Biochemist: Which surface does this nanobody cover on the Sigma-70-like protein from Dinghuibacter silviterrae? Numbering runs sequentially along each chain.

Target: MDMSIQKTPEHDLSDLLTGIRKGDLFAFKKVVALYQDFVNEACFAVLRNKDQAIEAGSRVFQMLWDNRSDISSRTLIKTYLTMAAYEVCKAQRRGSVPETPAIIPREKRTVRR

Starting nanobody: QVQLVESGGGLVQAGGSLRLSCAASGFTVSTHFIYWYRQAPGKEREWVAAIIGPVDLTRYADSVKGRFTISRDNAKNTVYLQMNSLKPEDTAVYYCNVPRVGPGGAVTDYWGQGTQVTVSA

The predicted pose of the binder on its target:
């Protein structure tokens, strides 16, 4: 079976991030639908509890939305969501409020071509 | 200032229904993520449901899925938790929660004082 035919174009995912950065709710809703299982699985790997993972997943998408204007246009959505999942799950195990992940790039002067 | 006030709790027999309200002030429920939690005596707080305000999507803990429905009324700036087919194990104080609402940019969880739900066998 040739699995190379089944693919999601990376430019479509980049367009979704561009829309999210501008506050496009349709783009955000699509990202939630596309990545909710991925995020829930990432959170479950840390928390080992299904309900806690779904709760954490909701907070991951909240972090994406709340910080949307600060995310570099070159950031891959999957990378952001993975890093946000670590920060949210760490905070949840400590019973604290998640912080914006320090390792997720913010728009700054360090630009590479 | 952010305030959350839960109401609608009470005593109900198993199989019954209650609707909880979370009246919000100091922010707009339609643009925020809002969570319901519950805590039974001697137990850790557990998450129950969430509404992703900007896109009106909902999430539920497995133990309440199909029985509880979270919703909102933007005109009243209020979030609801409709609880059907209640079981004794649903007995708890129920809280609503809104993270990240501080005007100074600080990350802060806001909690209401809670409303008691007691489900008799």
């Amino acid at each position: 079976m040739d699995m190379s035919i089944q693919k999601t174009p990376e430019h479509d995912l980049s367009d979704l991030l561009t829309g999210i950065r501008k506050g496009d709710l349709f783009a955000f809703k699509k990202v939630v639908a596309l990545y909710q299982d991925f995020v829930n699985e990432a959170c479950f790997a840390v928390l080992r509890n299904k309900d806690q993972a779904i709760e954490a997943g909701s907070r991951v998408f909240q972090m994406l939305w709340d910080n949307r204007s600060d995310i570099s246009s070159r950031t891959l959505i999957k990378t952001y969501l993975t890093m946000a999942a670590y920060e949210v799950c760490k905070a949840q195990r400590r019973g604290s409020v998640p912080e914006t992940p320090a390792i997720i790039p913010r728009e700054k002067r360090t630009v590479r071509r | 200032q952010v305030q959350l006030v839960e109401s609608g709790g009470g005593l109900v027999q198993a199989g019954g229904s209650l609707r909880l309200s979370c009246a919000a002030s100091g922010f707009t429920v339609s643009t925020h993520f809002i969570y319901w939690y519950r805590q039974a005596p001697g137990k850790e707080r557990e998450w129950v449901a969430a509404i992703i305000g900007p896109v009106d999507l909902t999430r539920y803990a497995d133990s309440v899925k199909g029985r509880f429905t979270i919703s909102r009324d933007n005109a009243k700036n209020t979030v609801y938790l409709q609880m059907n087919s209640l079981k004794p194990e649903d007995t708890a104080v129920y809280y609503c929660n809104v993270p990240r609402v501080g005007p100074g940019g600080a990350v802060t969880d806001y909690w209401g004082q809670g409303t008691q739900v007691t489900v008799s066998a």

Structural biologist: A mostly helical face, combining the target's aromatic Phe28, Phe61 and Trp65 with its polar Glu55, Ser58, Arg59 and Gln62. All structures and binding effects here are computed, not measured.

Biochemist: What comes of giving the binder serine in place of His32 and leucine in place of Pro99?

Structural biologist: Computed binding goes up, and both carry forward. Position 32 makes no steady contact either way. In a shifted pose, Leu99 in CDR3 keeps proline's contact with target Arg59, reaches target Pro98 and forms a backbone hydrogen bond to target Gln62, which may explain the gain.

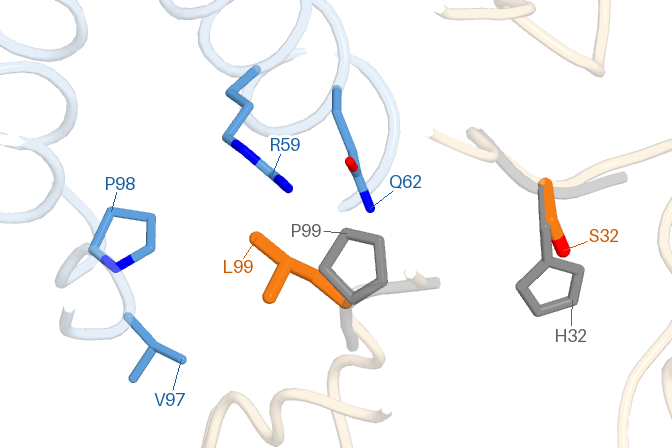
Leucine in place of Pro99 and serine in place of His32, with target Arg59, Gln62 and Pro98; old side chains are gray, new ones orange and target residues blue. Throughout, dashed lines are the polar contacts of just the one model drawn; the text goes by what most predictions agree on, which may be fewer bonds.

Biochemist: And threonine in place of Ala50, with isoleucine in place of Val101?

Structural biologist: This variant is superior by the score and becomes the best design so far. Position 50 still only grazes target Ser58. Ile101 retains target Asp66 and adds target Met63, so its extra carbon plausibly improves hydrophobic packing.

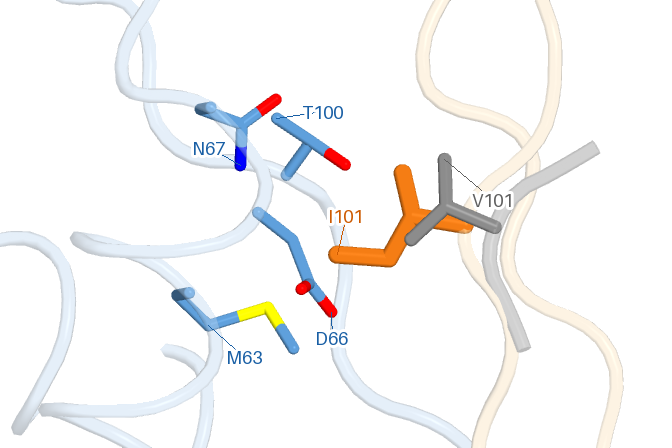
Isoleucine in place of Val101, with target Met63 and Asp66.

Biochemist: What about glutamine in place of Ile101 and leucine in place of Asp109?

Structural biologist: Computed binding goes down. Leu109 adds target Ser96, but polar Gln101 lets go of target Met63 and Asp66, and binder Leu99 leaves target Arg59. The lost packing seems to outweigh the addition.

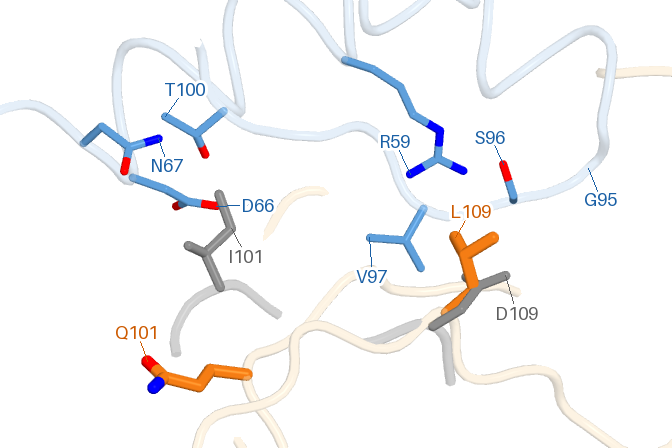
Leucine in place of Asp109 and glutamine in place of Ile101, with target Asp66, Ser96 and Val97.

Biochemist: Phenylalanine in place of Tyr35, and valine in place of Ile52?

Structural biologist: Far inferior by the score. Phe35 still lies against target Ser58 and Arg59, but lacks the hydroxyl that bonds to target Gln62. I suspect that loss, although Val52 also gives up a faint touch on target Ser58.

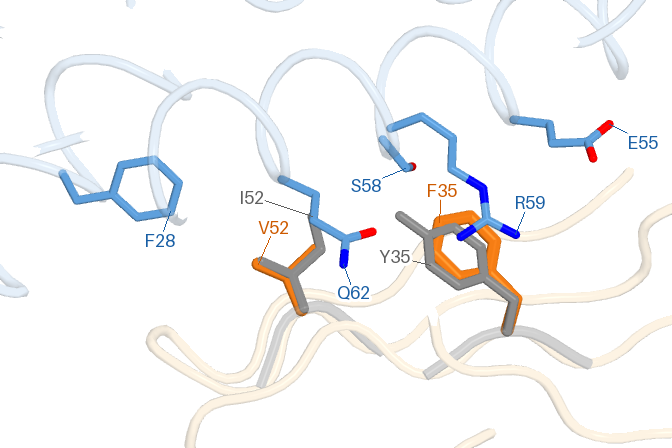
Phenylalanine in place of Tyr35 and valine in place of Ile52, with target Phe28, Ser58 and Gln62.

Biochemist: Suppose the binder has serine in place of Arg59, glutamate in place of Asn97 and tyrosine in place of Gly105?

Structural biologist: Computed binding goes down sharply, and no reliable pose emerges. Beforehand, binder Arg59 hydrogen-bonds to target Gln36, Asn97 to target Arg59, and the Gly105 backbone to target Thr100. Disturbing any of these could be responsible.

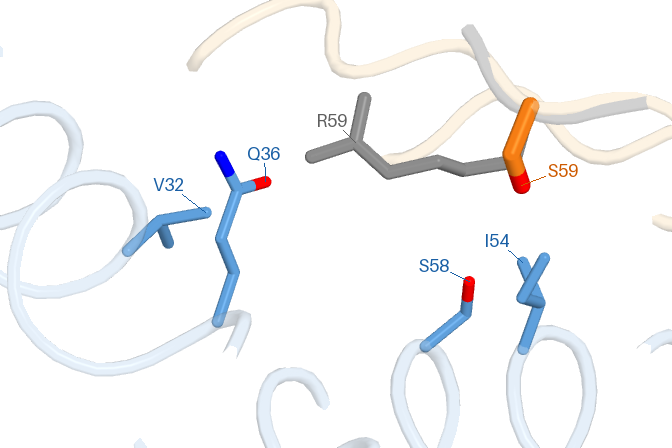
Serine in place of binder Arg59, laid onto the earlier pose, with target Gln36 and Ile54.

Biochemist: How about serine in place of Ile52 and proline in place of Leu99?

Structural biologist: That variant is much inferior by the score. The pose shifts, and Pro99 trades target Arg59 and Pro98 for packing against target Gln62. Small, polar Ser52 no longer brushes target Phe28, while binder Val55 and Leu57 lose target Leu25 and Lys29, respectively. CDR2 may be less well seated.

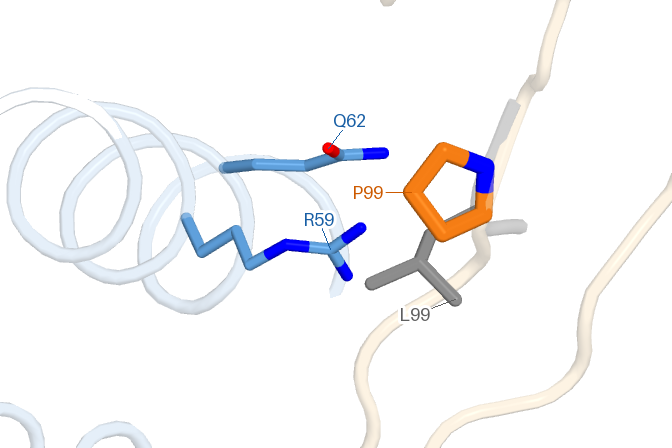
Proline in place of Leu99, the old binder laid onto the new pose, with target Arg59 and Gln62.

Biochemist: Asparagine in place of Phe33, with histidine in place of binder Arg59?

Structural biologist: Computed binding goes down steeply, leaving the pose uncertain. Phe33 normally nestles among target Phe28, Phe61, Gln62 and Trp65. A small amide probably cannot fill that aromatic site, though histidine may also miss arginine's bond to target Gln36.

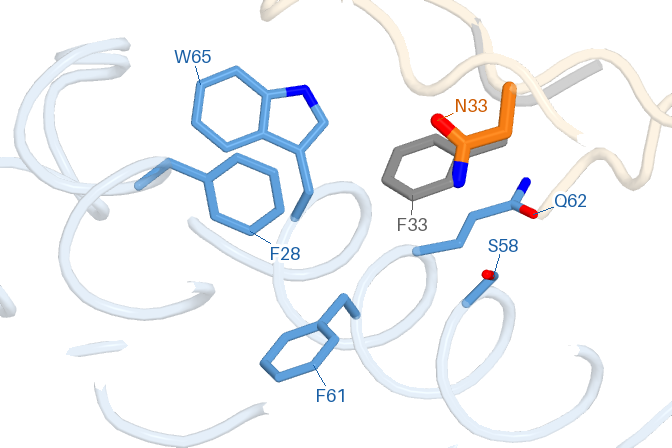
Asparagine in place of Phe33, laid onto the earlier pose, with target Phe28, Phe61 and Trp65.

Biochemist: And glutamate in place of Ser30, plus aspartate in place of Leu99?

Structural biologist: By the score, it is far inferior. Position 30 has no steady partner before or after. Asp99 forms a salt bridge with target Arg59 but loses leucine's packing, and binder Val55 leaves target Phe28. Perhaps the bridge cannot repay the cost of stripping water from a charge.

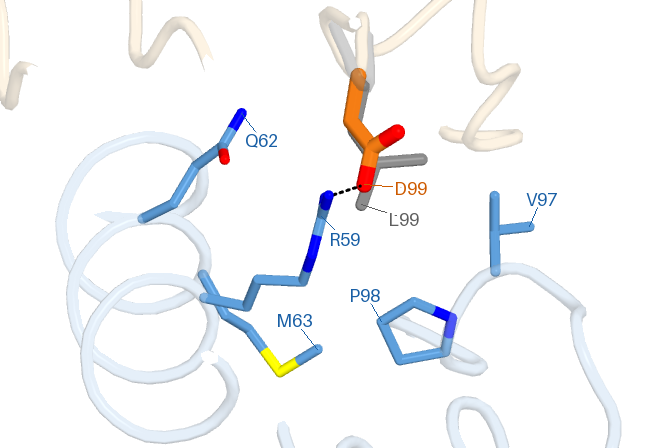
Aspartate in place of Leu99, with target Arg59, Gln62 and Pro98.

Biochemist: What of leucine in place of Phe33, threonine in place of Val55 and asparagine in place of binder Arg59?

Structural biologist: Computed binding goes down a long way, with no trustworthy pose. Leucine lacks the ring that meets the target's aromatics, threonine adds polarity where valine meets target Leu25 and Phe28, and asparagine lacks arginine's reach. Each could contribute.

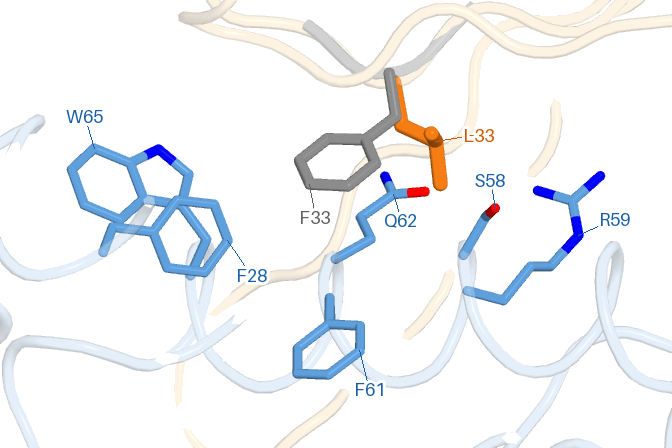
Leucine in place of Phe33, laid onto the earlier pose, with target Phe28, Phe61 and Trp65.

Biochemist: Asparagine in place of Leu57 and lysine in place of Gly104?

Structural biologist: The pair is inferior by the score. Neither residue at 104 holds a contact. Asn57 loses leucine's packing against target Lys29, and binder Val55 slips off target Leu25, suggesting weaker nonpolar contact along CDR2.

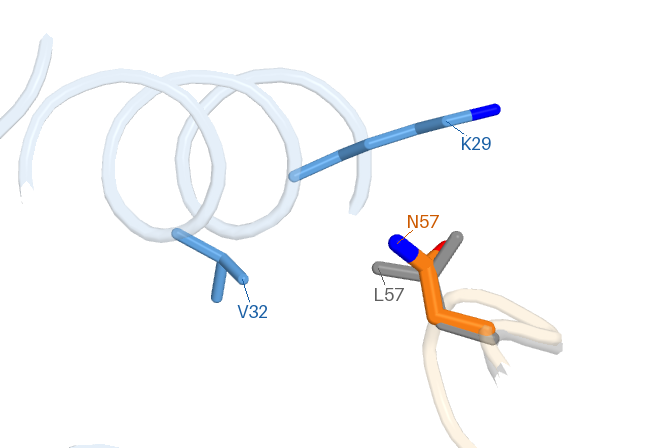
Asparagine in place of Leu57, with target Lys29 and Val32.

Biochemist: How does aspartate in place of Val55 fare, with valine in place of Ile101?

Structural biologist: Computed binding goes down heavily, and the binder cannot be placed confidently. Val101 is compatible with a pose in earlier designs, so suspicion falls mainly on a charge beside the target's oily Leu25 and Phe28.

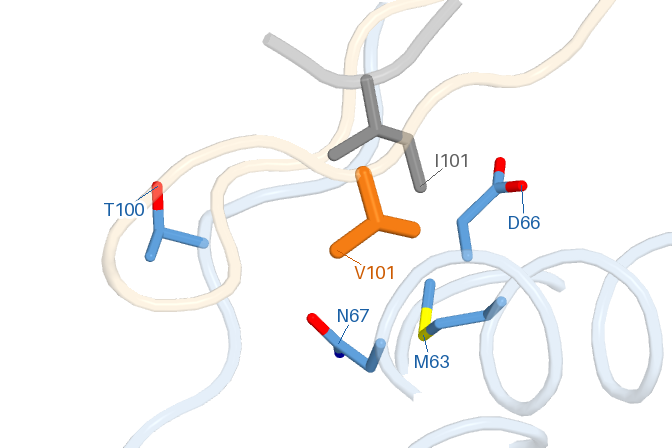
Valine in place of Ile101, with target Met63 and Asp66.

Biochemist: Tyrosine in place of Leu57 and phenylalanine in place of Leu99?

Structural biologist: Greatly inferior by the score. Tyr57 gains target Val32 and a hydrogen bond to the target's Lys29 backbone, while Phe99 swaps packing on target Pro98 for Gln62. However, binder Tyr35, Val55 and Ile101 each lose some packing, so the bulky rings may unsettle the wider interface.

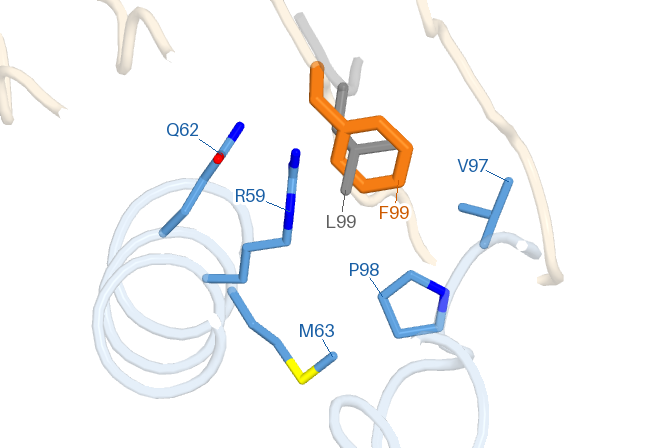
Phenylalanine in place of Leu99, with target Arg59, Gln62 and Pro98.

Biochemist: What about methionine in place of Ile52, proline in place of Leu99 and methionine in place of Val107?

Structural biologist: Computed binding goes up, making this the best design so far. Met52 rests against target Ser58, which isoleucine only skims. Position 107 moves from target Val97 and Pro98 to target Gln62 and Met63, Pro99 packs against that same glutamine, and binder Asp109 gains a salt bridge with target Arg59. These gains apparently outweigh binder Phe33 losing target Trp65 and Val55 losing target Leu25. Proline also features in the losing Ser52 variant, so its companions probably matter.

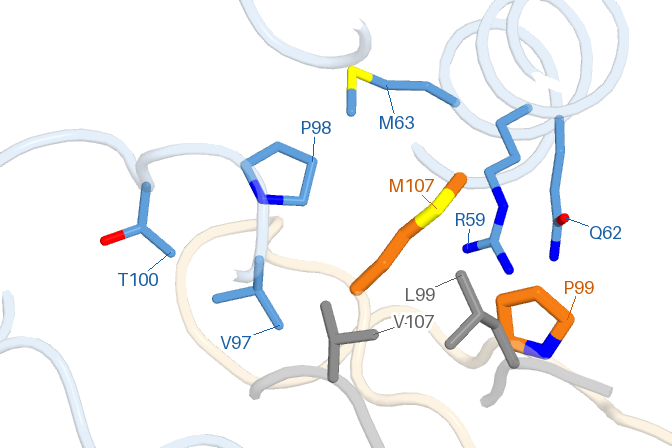
Methionine in place of Val107 and proline in place of Leu99, with target Arg59, Gln62 and Met63.

Biochemist: Lysine in place of Tyr35 and histidine in place of Met52?

Structural biologist: This variant is far inferior by the score. In a different pose, Lys35 pairs with target Glu55 but loses the bond to target Gln62 and sits near target Arg59, which probably repels it. His52 makes only glancing contacts.

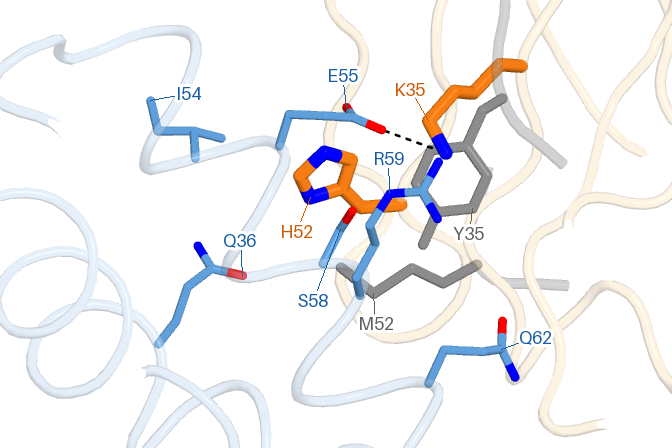
Lysine in place of Tyr35 and histidine in place of Met52, with target Glu55, Ser58 and Arg59.

Biochemist: And glutamate in place of Val55, with histidine in place of Gly104?

Structural biologist: Computed binding goes down markedly. Position 104 still lacks a steady contact. Glu55 keeps target Lys29 but loses target Phe28, again suggesting that an acid suits this patch poorly.

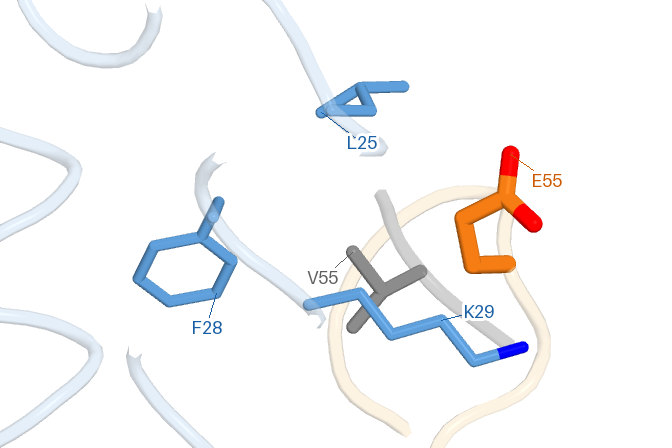
Glutamate in place of Val55, with target Leu25, Phe28 and Lys29.

Biochemist: Serine in place of Ala106 and alanine in place of Met107?

Structural biologist: Computed binding is essentially unchanged, and neither replacement is kept. Ser106 loses target Thr100, and Ala107 loses target Gln62 and Met63. As the pose shifts, binder Ile101 picks up target Arg59, Gln62 and Met63, possibly compensating.

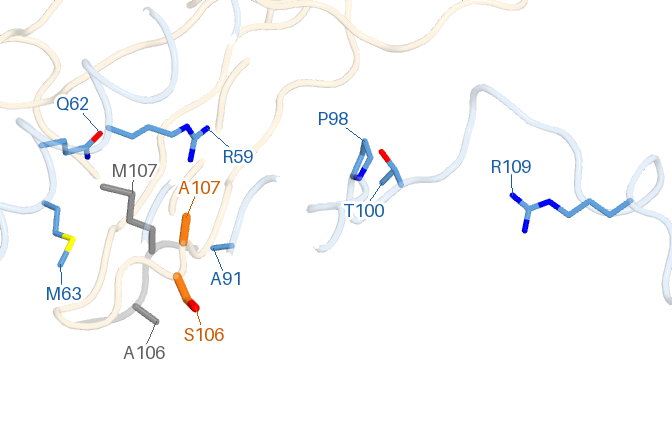
Alanine in place of Met107 and serine in place of Ala106, with target Gln62, Met63 and Thr100.

Biochemist: Which design is best overall?

Structural biologist: The one carrying Ser32, Thr50, Met52, Ile101 and Met107, with Pro99 restored. It is far superior to the start by the score, and its interface is confidently predicted.

Its sequence: QVQLVESGGGLVQAGGSLRLSCAASGFTVSTSFIYWYRQAPGKEREWVATIMGPVDLTRYADSVKGRFTISRDNAKNTVYLQMNSLKPEDTAVYYCNVPRIGPGGAMTDYWGQGTQVTVSA

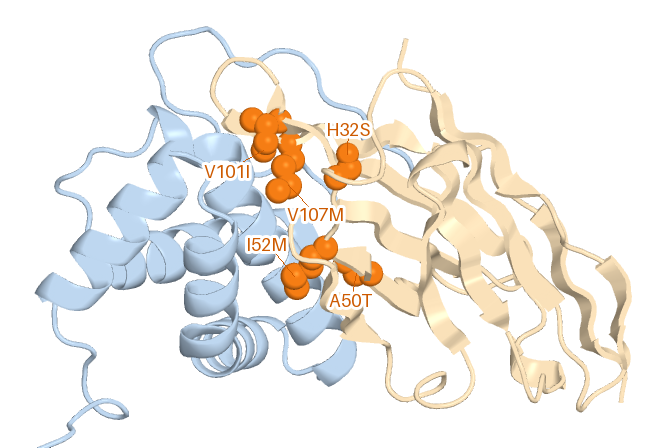
The whole final complex, target pale blue and binder pale orange, with side chains that differ from the start as orange spheres.

Biochemist: So what does this target want from a binder?

Structural biologist: The predictions favor an aromatic Phe33 against the target's phenylalanines, Tyr35 with its hydroxyl toward target Gln62, and a long binder Arg59 reaching target Gln36. They also favor modest nonpolar side chains at binder positions 55 and 57, methionine at 52, and hydrophobic CDR3 contact with target Met63, from either 101 or 107. The binder's framework Tyr37, Trp47 and Asp62 make contacts too, but remain untested.

Replacements come in groups, so individual credit is inferred. Still, the predictions argue against acids at binder positions 55 or 99, lysine at 35, a smaller residue at 52, and rings at 57 and 99 together. A new salt bridge seems a poor trade when it costs established packing.